Q: What is the target, and where does the binder sit?

A: It is a polymerase nucleotidyl transferase domain-containing protein, or one domain of it, from unclassified Candidatus Micrarchaeota. A nanobody is modelled against a site rich in lysine and arginine, interspersed with proline and other nonpolar residues. Every verdict on binding here comes from computation, as do the structures, and nothing is measured.

Q: I have both sequences, numbered sequentially rather than by antibody convention.

Target: MASKADLSIARKFKSELAKRIPLTKMILFGSRAHGKSGKESDFDFIIVSPKFKKMEWCDRSIRLYDCWKPLIPIDMLCYDPDEFEKYKKSLSTVKQAVEQGIVV

Starting binder: EVQLVESGGGLVQPGGSLRLSCAASGFTGDDYLDSWVRQAPGKGLEWVSYISSGGGSINYADSVKGRFTISRDNSKNTLYLQMNSLRAEDTASYYCARYNLGSVDDDVWGQGTLVTVSS

What happens with Y50V, G102E and D105E together?

A: The binder's Tyr50, in CDR2, rests on target Thr24 and Pro50. In CDR3, Gly102 grazes target Lys51, Lys54 and Met55, while Asp105 forms a salt bridge with target Arg63. The mutant underperforms in silico. It has no reliable pose, and no single substitution can be blamed.

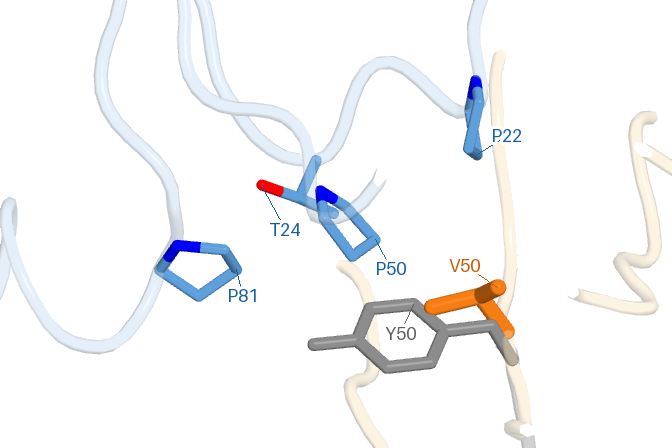
Y50V near target Pro22, Thr24, Pro50 and Pro81, with the old side chain gray, the new one orange and target residues blue. Each close-up shows one of several predicted models, with close polar atoms joined by dashes; the text counts only contacts that most of the models share.

Q: What about S35N?

A: Ser35, in CDR1, brushes target Pro22. The substitution is predicted to be harmful. The binder's placement becomes uncertain, perhaps because asparagine needs more room.

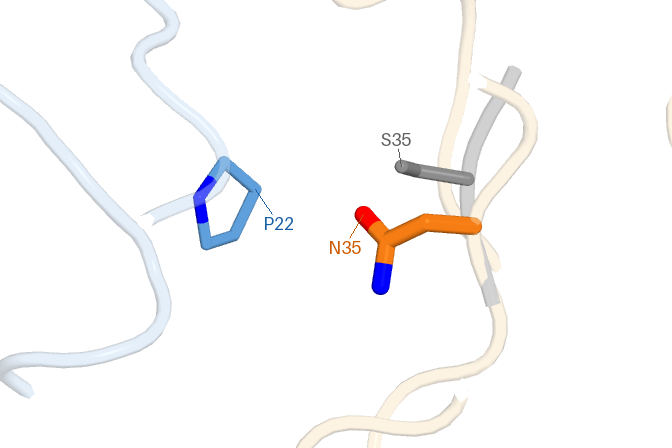
S35N beside target Pro22.

Q: And L101W with S103R and D105E?

A: In CDR3, Leu101 just reaches target Pro50, Ser103 makes a backbone hydrogen bond to target Lys51, and Asp105 pairs with target Arg63. The combination is computed to be unfavorable, with no dependable pose. Extra bulk or positive charge near a basic surface could be responsible.

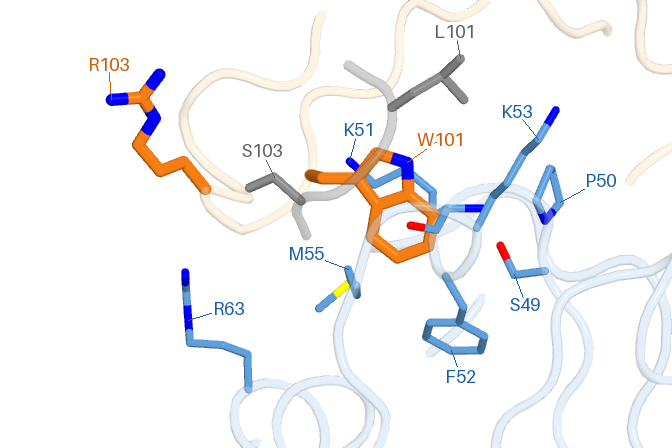
L101W and S103R laid onto the parent's pose, near target Pro50, Lys51 and Arg63.

Q: What does Y50Q do?

A: It replaces the binder ring lying on target Thr24 and Pro50, and is predicted to be very harmful. No convincing pose emerges. Flexible, polar glutamine probably cannot replace a flat ring against proline.

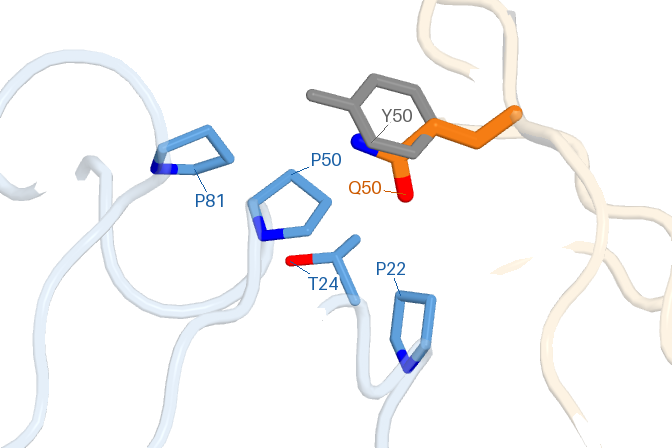
Y50Q laid onto the parent's pose, near target Thr24 and Pro50.

Q: How about G56S, S57D and Y99F?

A: Gly56 and Ser57, in CDR2, have no lasting target contact, while Tyr99, in CDR3, lies against target Ile21, Pro22 and Lys51. This mutant outperforms the start in silico and becomes the parent sequence. Binder Ser56 stays unengaged, Asp57 forms a salt bridge with target Lys53, and Phe99 meets target Arg20, Ile21 and Pro22. The charge pair or the less polar ring may help, but this mutant cannot separate them.

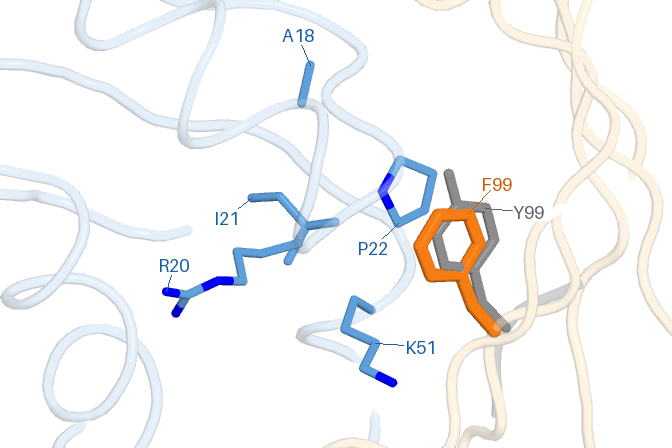
Y99F among target Arg20, Ile21, Pro22 and Lys51.

Q: What follows from L101G?

A: In the new parent sequence, Leu101 leans on target Lys51. The substitution is computed to be strongly unfavorable, leaving no trustworthy pose. Glycine removes the side chain and probably loosens CDR3.

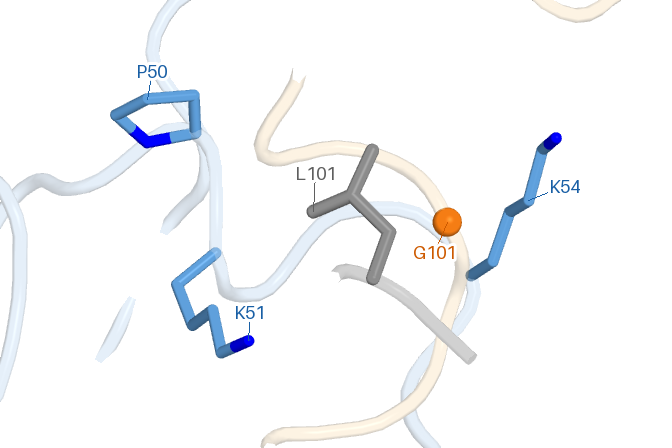
L101G near target Pro50, Lys51 and Lys54.

Q: And L33M, D57E and V104D together?

A: Leu33, in CDR1, touches target Pro50, binder Asp57 pairs with target Lys53, and Val104, in CDR3, rests on target Arg63. The mutant underperforms in silico. Those contacts persist, and binder Asp104 even adds a salt bridge to Arg63, but Glu57 sits near the target's like-charged Asp82. Repulsion there, or the cost of stripping water from Asp104, may outweigh the new bridge.

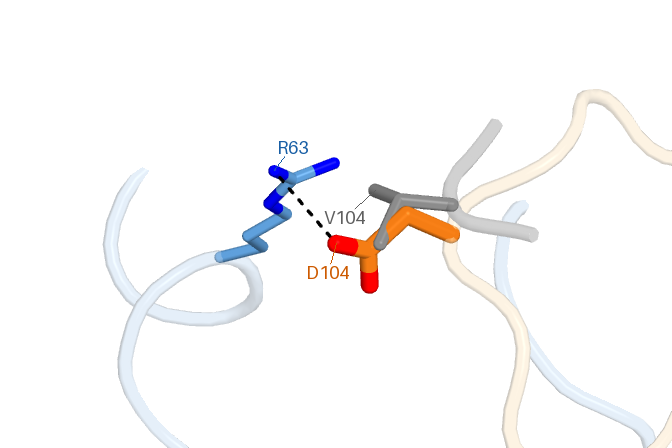
V104D beside target Arg63.

Q: What about N100Q?

A: Asn100, in CDR3, hydrogen-bonds through its backbone to target Lys51. The substitution is predicted to be harmless but no gain, so it is not kept. Gln100 only skims that lysine, suggesting that this position has some latitude.

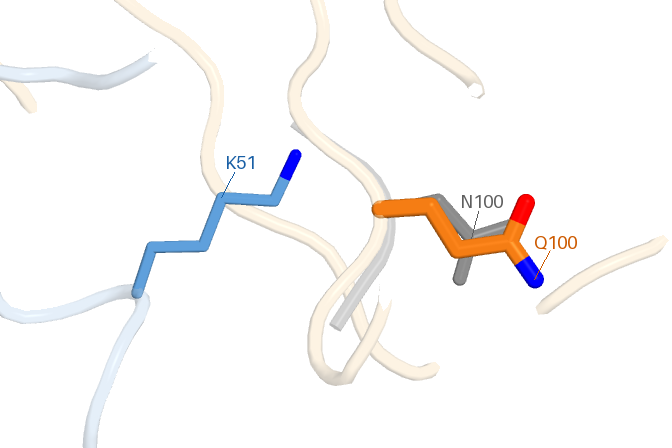
N100Q beside target Lys51.

Q: How does V104F fare?

A: Binder Val104 contacts target Arg63. Phenylalanine is computed to be favorable and joins the parent sequence. It reaches target Arg20, Lys51, Met55, Arg63 and Leu64, probably filling a space lined by nonpolar side chains and the hydrocarbon stems of basic ones.

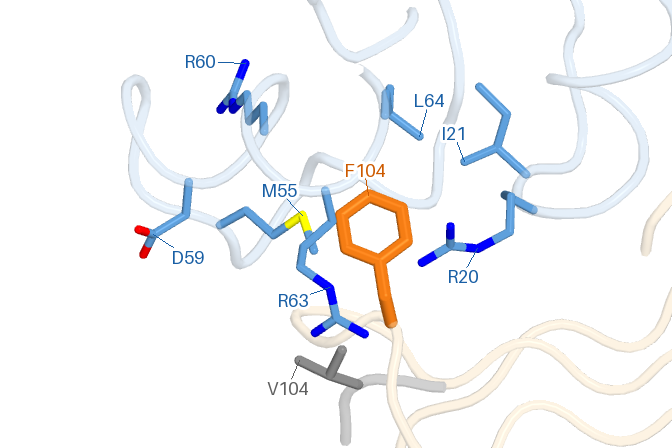
V104F among target Arg20, Met55, Arg63 and Leu64.

Q: And F99I?

A: Binder Phe99 covers target Arg20, Ile21 and Pro22. Isoleucine is predicted to be harmful. It touches target Pro22 and Lys51 instead, and other contacts shift. Framework Trp47 gains hydrogen bonds to the target backbone at Ala18 and Ile21, but binder Trp47 and Tyr50 leave target Thr24, and framework Leu45 loses its backbone hydrogen bond to target Ser15. The ring may help seat the whole binder.

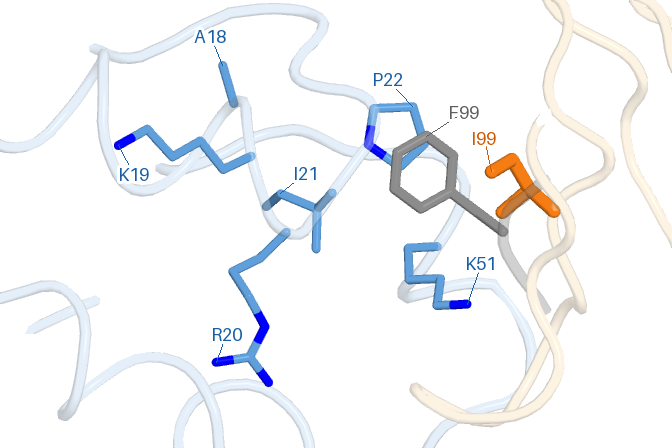
F99I near target Arg20, Ile21, Pro22 and Lys51.

Q: What does D57T do?

A: Binder Asp57 pairs with target Lys53. This mutant underperforms in silico. Thr57 finds no steady partner, and framework contacts rearrange. Since this substitution comes alone, it suggests that the salt bridge contributes.

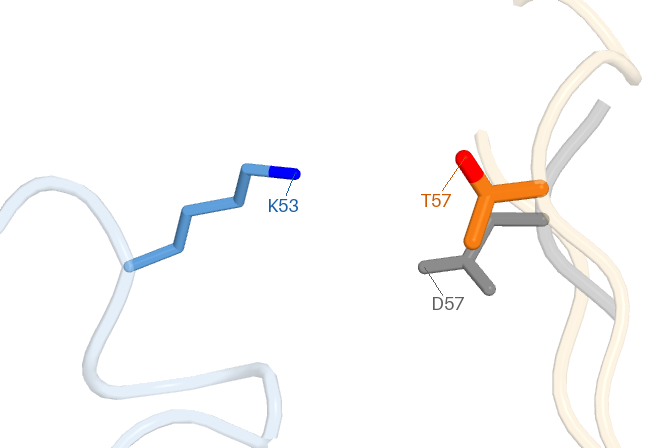
D57T beside target Lys53.

Q: What about F99L?

A: This also replaces the binder ring on target Arg20, Ile21 and Pro22. The result is computed to be unfavorable. Like isoleucine, leucine meets target Pro22 and Lys51, while the framework loses contacts with target Ser15 and Thr24. Hydrophobicity alone seems insufficient here.

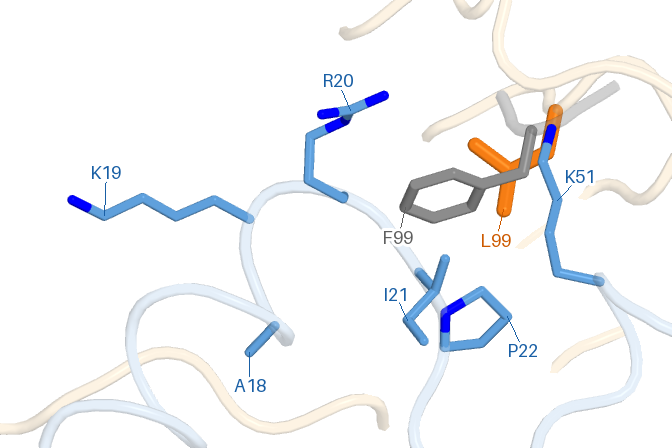
F99L near target Arg20, Ile21, Pro22 and Lys51.

Q: And F104L?

A: Binder Phe104 spans target Arg20, Lys51, Met55, Arg63 and Leu64. Leucine is predicted to be harmful. It loses Arg20 and Met55 while keeping the others, so it probably fills the space less well.

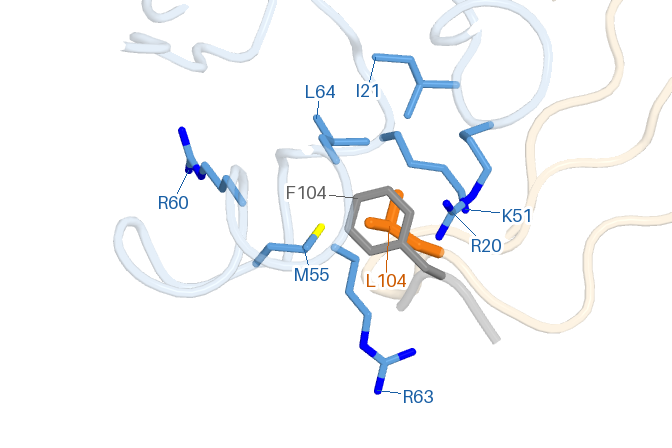
F104L among target Arg20, Lys51, Met55, Arg63 and Leu64.

Q: What happens with Y50F?

A: Binder Tyr50 sits on target Thr24 and Pro50. Without its hydroxyl, the mutant underperforms in silico. The ring keeps its partners, but binder Leu45, Trp47 and Phe99 lose contacts with target Ser15, Pro22 and Arg20, respectively. The contacts do not explain how the hydroxyl has this effect.

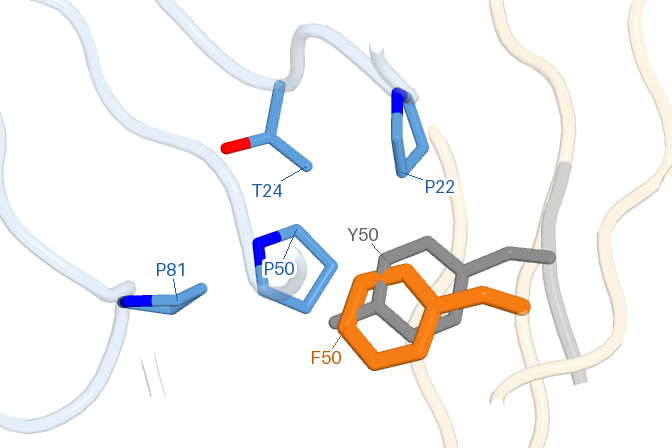
Y50F near target Thr24 and Pro50.

Q: How about N100V?

A: Binder Asn100 holds target Lys51 by a backbone hydrogen bond. Valine is predicted to be helpful and enters the parent sequence. The bond remains, and binder Leu45 loses contact with target Ala18, so contacts do not account for the gain. Beta-branched valine might steady the loop.

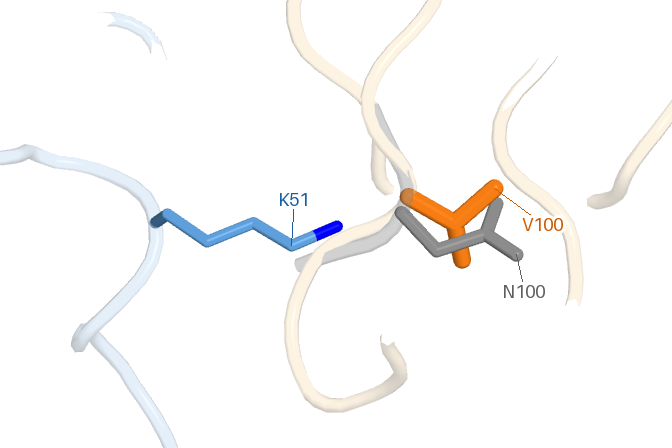
N100V beside target Lys51.

Q: And V100G?

A: Binder Val100 makes that same backbone bond to target Lys51. Glycine is computed to be unfavorable. The bond survives, which fits the idea that loop flexibility carries a cost.

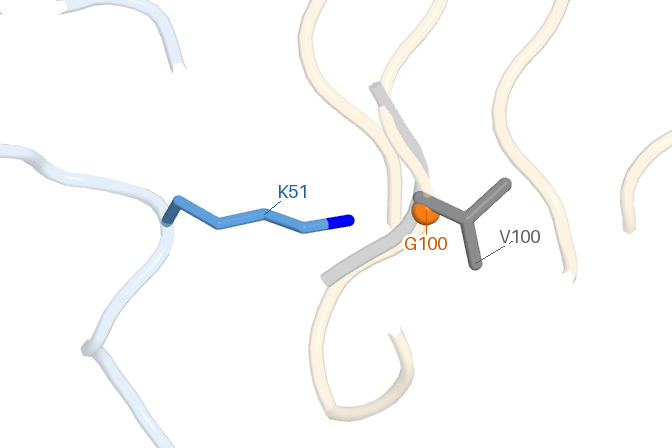
V100G beside target Lys51.

Q: What do Y50M, F104S and D105Q do together?

A: Binder Tyr50 lies on target Thr24 and Pro50, Phe104 nestles among target residues including Ile21, Met55 and Leu64, and Asp105 pairs with target Arg63. The mutant underperforms by a wide margin in silico and cannot be placed reliably. Removing both rings and a charge probably costs too much, though each one's share is unknown.

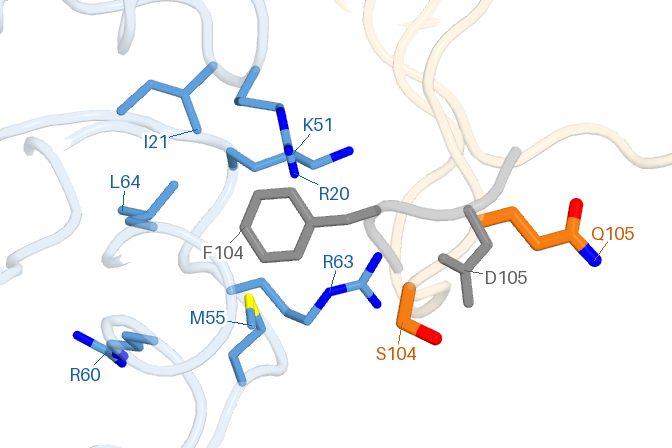
F104S and D105Q laid onto the parent's pose, near target Met55, Arg63 and Leu64.

Q: What about L101V?

A: Binder Leu101 rests against target Lys51. Valine is computed to be about neutral, and the parent sequence stays. Val101 touches target Lys53 instead, while binder Gly102 gains a backbone-to-backbone hydrogen bond with target Lys51. A smaller nonpolar side chain apparently suffices.

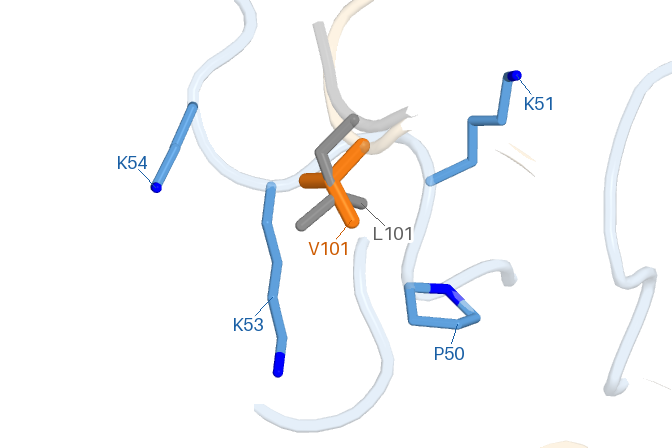
L101V near target Lys51 and Lys53.

Q: Which design comes out best overall?

A: The one carrying G56S, S57D, Y99F, N100V and V104F. It far outperforms the start in silico, with moderate confidence in its predicted interface.

Final binder: EVQLVESGGGLVQPGGSLRLSCAASGFTGDDYLDSWVRQAPGKGLEWVSYISSGGSDINYADSVKGRFTISRDNSKNTLYLQMNSLRAEDTASYYCARFVLGSFDDDVWGQGTLVTVSS

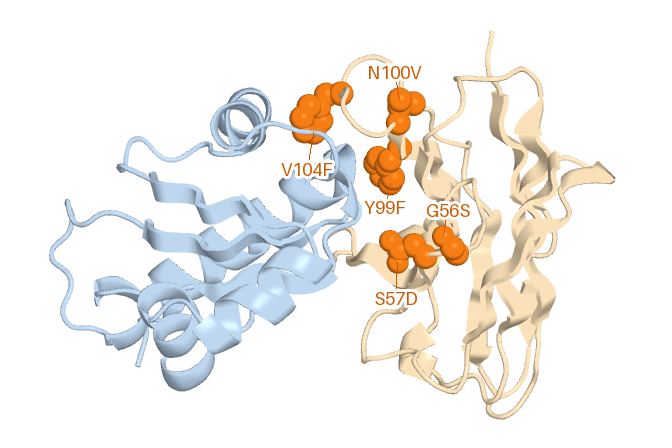
The final complex, with the target pale blue, the binder pale orange and side chains that differ from the start as orange spheres.

Q: What does this target want from a binder?

A: The predictions favor aromatic rings on the nonpolar parts of a basic surface: binder Phe99 on target Arg20 to Pro22, Phe104 against target Met55, Arg63 and Leu64, and Tyr50, hydroxyl included, on target Thr24 and Pro50. Around them, binder Asp31, Asp57, Asp105 and Asp107 pair with target Lys54, Lys53, Arg63 and Lys51, respectively, though only Asp57 is probed alone. Binder Leu33 and framework Leu45, Trp47 and Trp109 supply further packing.

Where the CDR3 backbone holds target Lys51, the predictions favor valine at binder position 100 and leucine or valine at 101. They argue against glycine at either position, aliphatic replacements for the phenylalanines, and giving up Tyr50 or Asp57.